# Tuning an antibody Fv against a BON domain-containing protein

The target, a BON domain-containing protein from Chloroflexota (possibly one domain of it): MFYQIKIEGHLSPLWEIEFEGLTITLEDSGETLLTGPVVDQAALHGLLKKIRDLGLPLVSAARLRPDQSEDSE

The starting antibody Fv: VH: EVQLVESGGGLVQPGGSLRLSCAASGFSINELYIHWVRQAPGKGLEWVAATLTRRDASTYADSVKGRFTISADTSKNTAYLQMNSLRAEDTAVYYCARESYPSRYALAYWGQGTLVTVSS VL: DIQMTQSPSSLSASVGDRVTITCRASQSIGLYLAWYQQKPGKAPKLLIYSVSFLQSGVPSRFSGSRSGTDFTLTISSLQPEDFATYYCQQSLNLFTFGQGTKVEIK

Predicted complex (target, then binder):
């Protein structure tokens, strides 16, 4: 299953160590997308907890449909 | 209030060693990347290294890789830069810096620097 | 390795002038570009991050923009406190600074 998680702020690539298996993409709006596979619901909750523990403001979390593992408009 | 204070600079012979300290207050060095940036006299800024202590994750510029090592004492909230096999081109003011929020790559907090002189 | 080439190396200007400083990246760096101000004997001060976002407390006369791999810092009306050296920095791969632009009083 693929998720797209949006946080406020731009993360350097050095922060990928905290988000193994996810891709960091910067948006012009000043936000960061974390995109990639999340194996199950427990993994999703672990990721959201990590985001909270790191103090990263969550903007949204959305499950991508099959065949939507890349940019959607 | 976020503060960073460097210390441990001085005069050292080529091939020598020196350890710099970066004492932090107002945040935990365990939770954010700490950077080292240097500036040779009359020259520009050169990034040296970054570390995230909680993950034991360090990255170094090619010019210092293998000679410089970052460590930390979280009980003192202090990071260290161990500099070995020093060369004349390592002469510089050394700053420690912390990334900003919400964008975690820009260096918003800086110490006042400590001078290292490598001279025969 | 990503090289950042600043121009000009130095410039002379008067209070009230519009000042433009350019940084060129040797490859695409996206939004991973920041600008710093440094006065003699002091640590650098962050002005702009992510190309165009002003750091808290930075006056609105400072602005940043991008065209491809060319990045621009603009000071719309130079003030006495703006005479300093300015650096760009990329953070896509390592953290390379440009060589700096010194802004001097005319």
């Amino acid at each position: 299953m693929f998720y797209q998680i949006k946080i406020e702020g731009h993360l350097s690539p050095l922060w990928e160590i905290e988000f193994e298996g996810l891709t960091i993409t910067l948006e012009d709006s000043g936000e960061t997308l974390l995109t990639g596979p999340v194996v199950d619901q427990a993994a999703l909750h672990g990721l959201l907890k990590k985001i909270r523990d790191l103090g990263l403001p969550l903007v949204s979390a959305a499950r991508l449909r099959p065949d939507q593992s890349e940019d959607s408009e | 209030e976020v503060q960073l204070v460097e210390s441990g600079g001085g005069l050292v012979q080529p091939g020598g060693s020196l350890r710099l300290s970066c004492a932090a207050s107002g945040f935990s060095i365990n939770e954010l990347y700490i950077h080292w940036v240097r500036q040779a006299p009359g020259k520009g800024l050169e990034w040296v290294a970054a570390t995230l202590t909680r993950r034991d994750a360090s990255t170094y510029a090619d010019s210092v890789k293998g000679r410089f090592t970052i460590s930390a004492d979280t009980s003192k909230n202090t990071a260290y830069l161990q500099m070995n096999s020093l060369r004349a081109e390592d002469t510089a003011v050394y700053y420690c810096a912390r990334e900003s929020y919400p964008s975690r790559y820009a260096l918003a907090y800086w110490g006042q620097g400590t001078l290292v002189t490598v001279s025969s | 390795d990503i090289q950042m080439t600043q121009s000009p190396s130095s410039l002379s200007a008067s209070v009230g002038d519009r000042v433009t400083i350019t940084c060129r990246a040797s490859q695409s760096i996206g939004l991973y570009l920041a600008w710093y101000q440094q006065k003699p004997g002091k640590a650098p001060k962050l002005l702009i991050y992510s190309v165009s976002f002003l750091q808290s407390g930075v006056p609105s006369r400072f602005s940043g923009s991008r065209s491809g791999t060319d990045f621009t810092l603009t000071i719309s009306s130079l003030q006495p406190e703006d005479f300093a050296t300015y650096y760009c920095q990329q953070s896509l791969n390592l953290f390379t600074f440009g060589q700096g632009t010194k802004v001097e009083i005319k």

Binder residues are labelled HC (heavy chain) or LC (light chain) and numbered sequentially along each chain. Unlabelled residues belong to the target.

The site centred on the target's H10–S12 loop and the helical stretch from P13 to E18. It was flanked by L26–G30, facing the LC, and K50–P57, facing the HC. All structures, and all reported gains, losses and neutral effects, were computational estimates rather than measurements.

## The HC loops and their LC neighbours

Round 1 tested HC R55W on the starting design, which served as the current lead. The arginine had hydrogen-bonded to the I17 backbone, rested against I17 and E18, and formed a salt bridge with E18, though it lay near the like-charged K50. The variant was a far poorer predicted binder and could not be placed reliably. Losing the salt bridge probably cost more than any relief from K50.

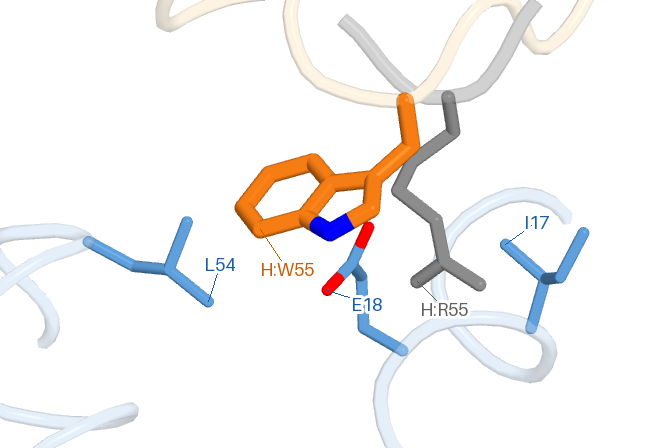
HC R55W beside I17, E18 and L54, with the old side chain gray, the new one orange and target residues blue. These views use one predicted model apiece and draw its polar contacts as dashes; the text counts only contacts that most of the models share.

Round 2 combined HC Y101G with LC S50F/S91A. HC Y101 had hydrogen-bonded to the G55 backbone and leaned on P57, LC S50 had hydrogen-bonded to H10, and LC S91 had grazed P13. The calculation disfavored the set, leaving its pose uncertain. Two hydrogen-bonding hydroxyls had gone, but no single mutation could be blamed.

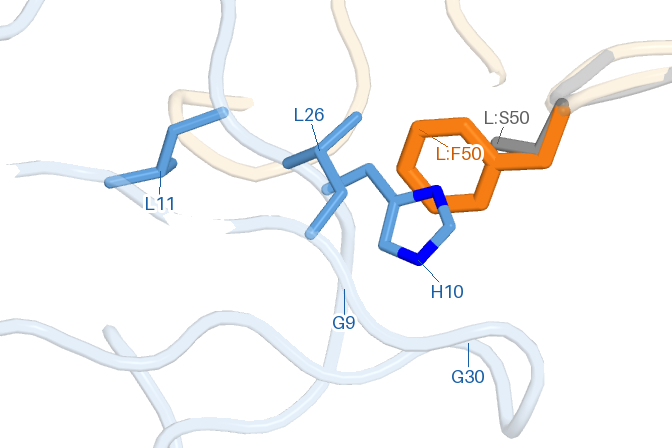
LC S50F near H10, L11 and L26, overlaid on the earlier pose.

In round 3, HC Y101R/P102L accompanied LC Y32Q. Besides the HC Y101 contacts, this involved HC P102, against E8 and G9, and LC Y32, which hydrogen-bonded to the L11 backbone and covered L11, S12, P13 and L26. Together they were predicted to be very harmful. No dependable pose emerged, perhaps because flexible side chains replaced three shape-defining rings.

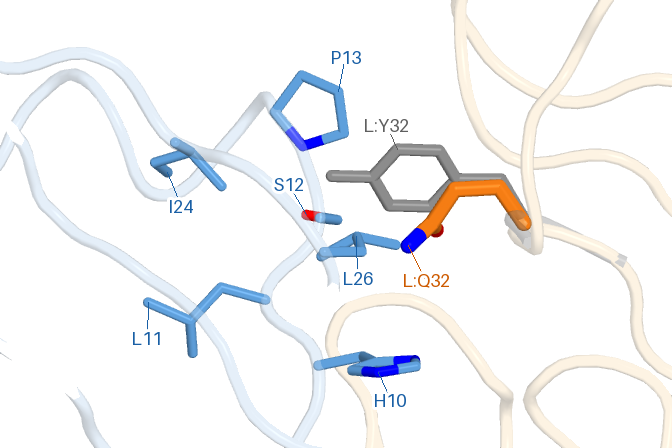
LC Y32Q near L11, S12, P13 and L26, overlaid on the earlier pose.

## LC CDR1 at L26

Round 4 introduced LC L31Q, replacing a leucine that lay against H10, L26 and D28. It was strongly disfavored by the calculation, with no trustworthy placement. Glutamine's polar amide was presumably a poor partner for the hydrophobic L26.

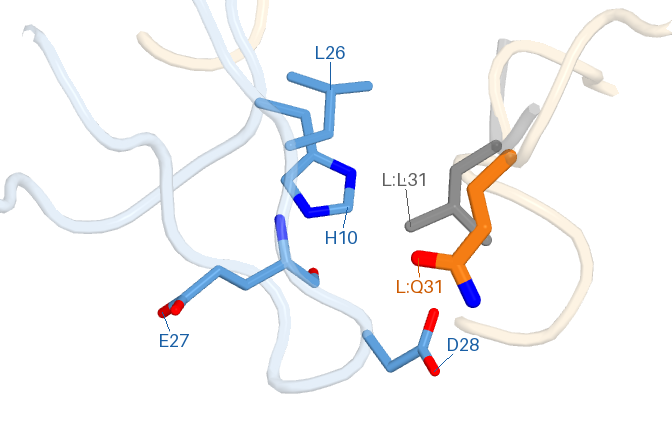
LC L31Q near H10, L26 and D28, overlaid on the earlier pose.

Round 5 changed the same leucine to a smaller residue, LC L31S. This was a much poorer predicted binder than the current lead, and its pose was also unresolved. Two polar replacements of different lengths had now fared badly, suggesting a need for nonpolar contact.

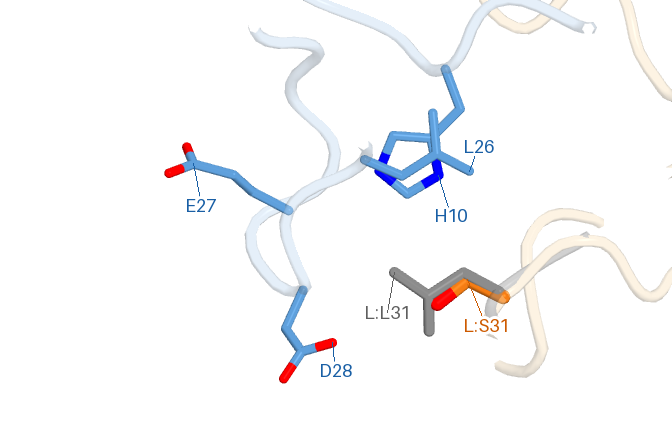
LC L31S near H10, L26 and D28, overlaid on the earlier pose.

## The CDR3 loops along S12–W15

HC E99M, in round 6, replaced a glutamate that touched and hydrogen-bonded to W15. The mutation was predicted to be severely harmful, and the complex could not be modelled with confidence. Methionine is similar in size but a weak acceptor, so the bond to tryptophan's ring NH probably mattered.

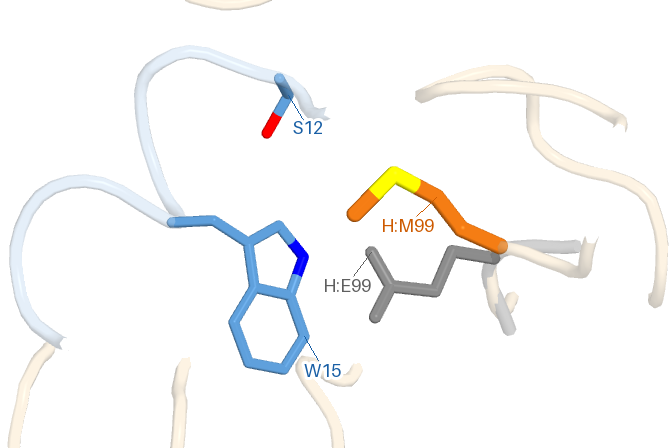
HC E99M near S12 and W15, overlaid on the earlier pose.

Round 7 tried HC E99I/P102D/Y105Q, where the original residues had contacted W15, E8 and G9, and H10 and S12, respectively. The calculation heavily disfavored it and gave no reliable pose. Losing the W15 hydrogen bond might have sufficed, although an aspartate beside E8 could also have been repelled.

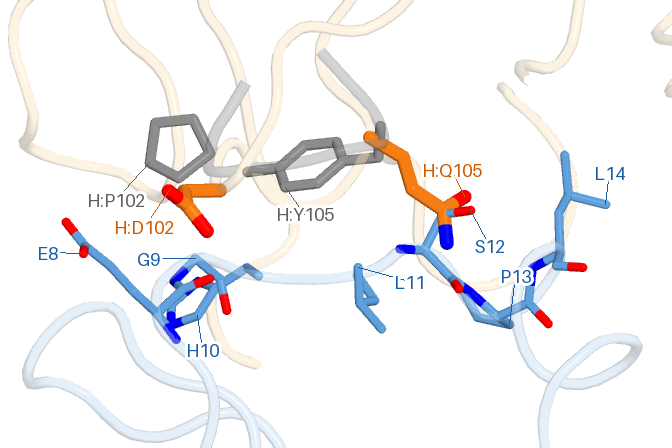
HC P102D/Y105Q along E8–L14, overlaid on the earlier pose.

Round 8 made LC S91K, at the serine that only brushed P13. The result was a poorer predicted binder with an uncertain placement. So slight a contact explained little, but a long, charged lysine may have fitted badly among the antibody's own loops.

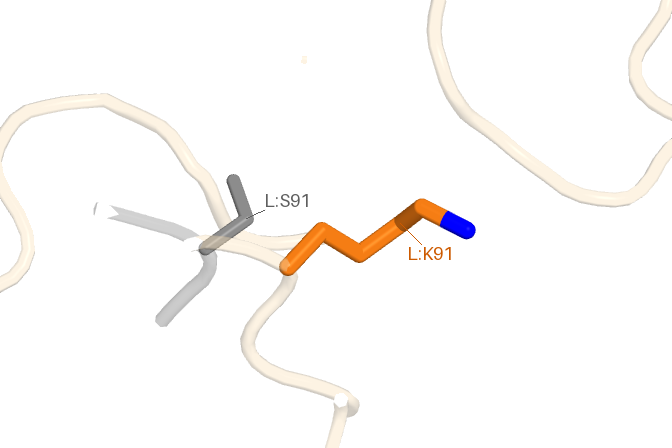
LC S91K, with no target residue near enough to draw.

## HC CDR1 and CDR2 around W15

Round 9 tested HC E31T, at a glutamate in marginal contact with W15. It was a better predicted binder and became the current lead. The threonine settled against L54, as did HC R54, although that arginine also came near K50. HC R104 gained a hydrogen bond from its backbone to W15. A small, uncharged side chain plausibly suited this leucine, next to the acidic D53, better than glutamate had.

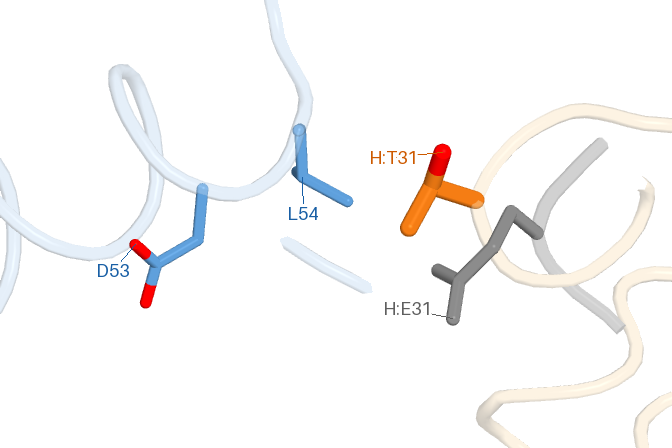
HC E31T beside D53 and L54.

Round 10 brought HC Y33F. The tyrosine had lain against L14 and W15 and hydrogen-bonded to the L14 backbone. The calculation favored the mutation, and it joined HC E31T in the current lead. Phenylalanine kept the ring contacts without the hydrogen bond. Elsewhere, LC S50 gained packing against H10, while HC R104 lost a bond to the G55 backbone. These shifts did not clearly explain the gain, though the hydroxyl may not have repaid the cost of shedding its water.

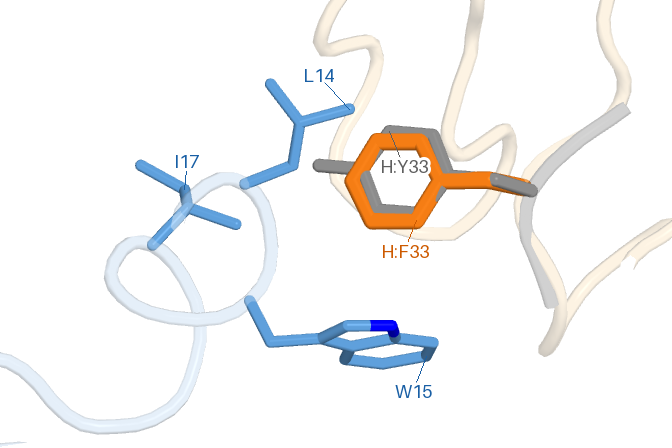
HC Y33F beside L14, W15 and I17.

Round 11 paired HC L32P/L52H with LC S91T. HC L32 had skimmed W15, HC L52 had rested on W15 and E18, and LC S91 had lightly touched S12 and P13. This was a far poorer predicted binder. The proline packed against W15, the histidine left W15 to contact I17 and hydrogen-bond to E18, and the threonine stayed peripheral. HC Y101 reached E8, but HC R54 lost packing with L54, HC R55 with E18, and LC F53 with S29. The new contacts apparently did not offset those lost, and the cause could not be narrowed to one mutation.

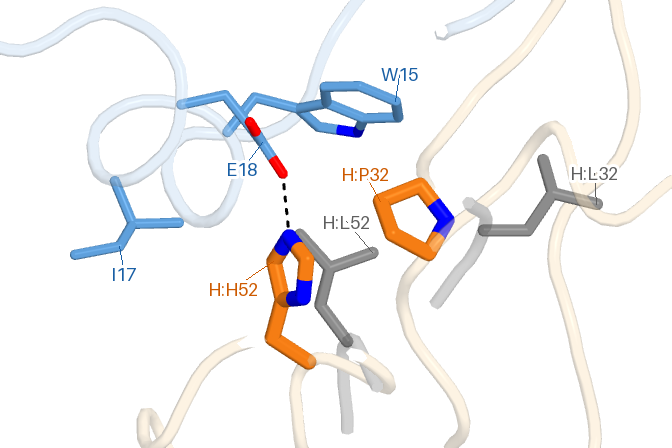
HC L32P/L52H around W15, I17 and E18.

HC A57S, in round 12, altered an alanine with no consistent target contact. It was predicted to be harmless but no help, and was not kept. The serine just reached I17, probably too lightly to matter, and LC S50 lost its packing against H10.

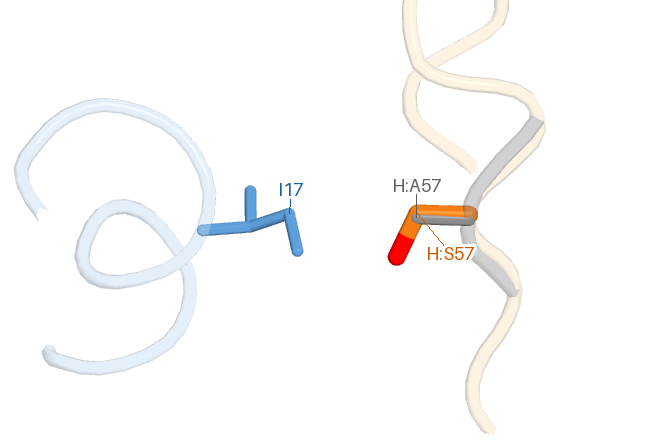
HC A57S near I17.

## HC CDR3 and the surrounding loops

Round 13 combined HC Y105D/A106S with LC V51A. In the current lead, HC Y105 lay against S12, and the other two made no steady contact. The set was predicted to be helpful, and all three were carried forward. The aspartate still touched S12, while the other two remained out of contact. HC Y101 regained its bond to the G55 backbone, HC P102 met P57, and HC S103 met G9. The loop may have seated better, though no mutation could be credited alone.

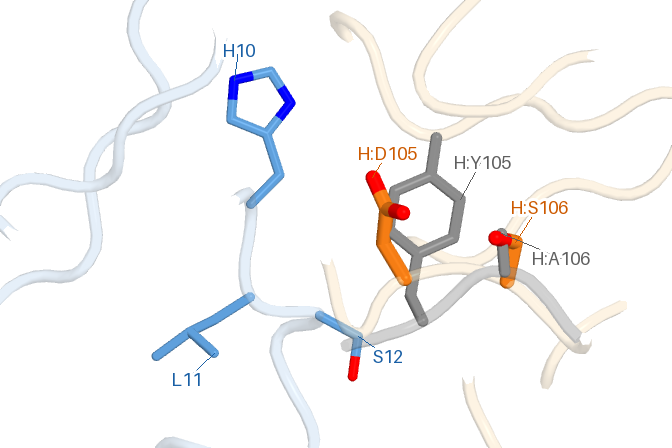
HC Y105D/A106S near H10, L11 and S12.

Round 14 tested HC L52N/E99F/Y101I. The leucine had contacted W15 and E18, the glutamate had hydrogen-bonded to W15, and the tyrosine had engaged G55 and P57. The calculation strongly disfavored the trio and found no convincing pose. As with methionine and isoleucine, HC position 99 had lost its carboxylate, but the other mutations could have contributed.

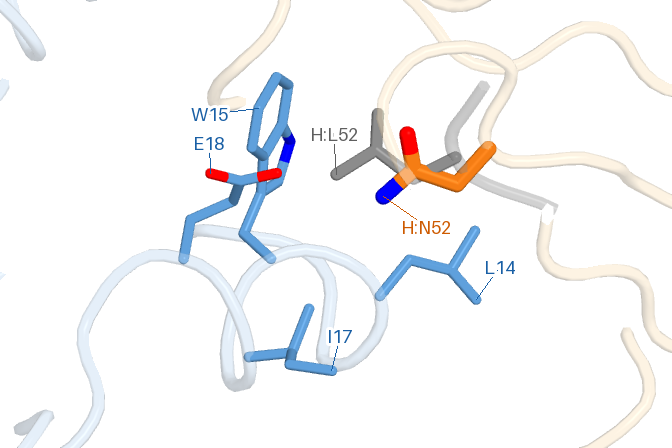
HC L52N near W15, I17 and E18.

Round 15 made LC L92N, where leucine had only grazed P13. Predicted binding was essentially unchanged, so the current lead stood. Asparagine touched P13 just as lightly, suggesting that this position contributed little.

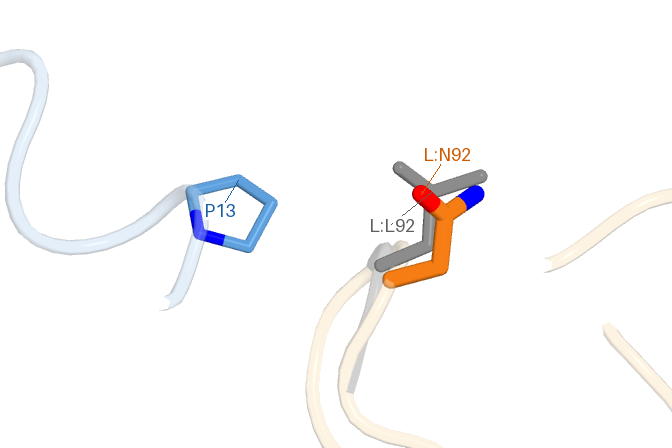
LC L92N beside P13.

## The resulting interface

The best design carried HC E31T/Y33F/Y105D/A106S and LC V51A. It was a far better predicted binder than the start, with a confidently modelled interface.

Its sequence: VH: EVQLVESGGGLVQPGGSLRLSCAASGFSINTLFIHWVRQAPGKGLEWVAATLTRRDASTYADSVKGRFTISADTSKNTAYLQMNSLRAEDTAVYYCARESYPSRDSLAYWGQGTLVTVSS VL: DIQMTQSPSSLSASVGDRVTITCRASQSIGLYLAWYQQKPGKAPKLLIYSASFLQSGVPSRFSGSRSGTDFTLTISSLQPEDFATYYCQQSLNLFTFGQGTKVEIK

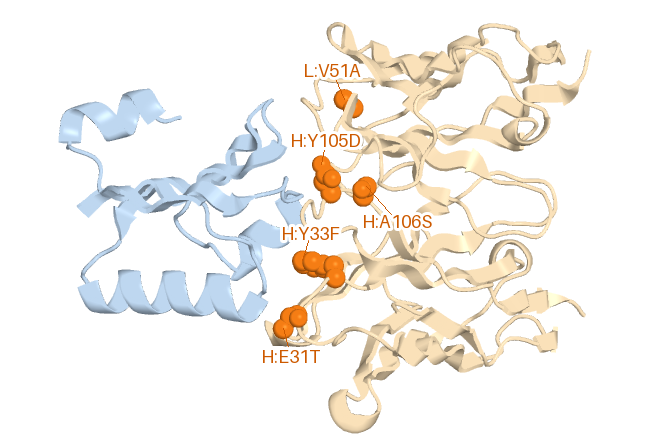
The whole final complex, with the target pale blue, the binder pale orange and side chains that differ from the start as orange spheres.

The predictions favored a hydrogen-bond acceptor at HC E99 for W15, a positive charge at HC R55 for E18, and a hydrophobic side chain at LC L31 for L26. They also preferred a plain aromatic ring at HC F33, over L14 and W15, and a small, uncharged residue at HC T31, beside L54. Single mutations supported each of these choices.

HC L52, HC Y101, HC P102, LC Y32 and LC S50 were changed only in disfavored combinations, so the case for keeping their packing and hydrogen bonds was less direct. HC R104, which gripped the H10–S12 backbone, was never varied. HC D105, HC S106 and LC A51 were favored only as a group, while HC A57 and LC L92 each tolerated a polar replacement.

The calculations argued against polar residues at LC position 31, lysine at LC position 91, and trading the charged side chains at HC positions 55 and 99 for hydrophobic bulk.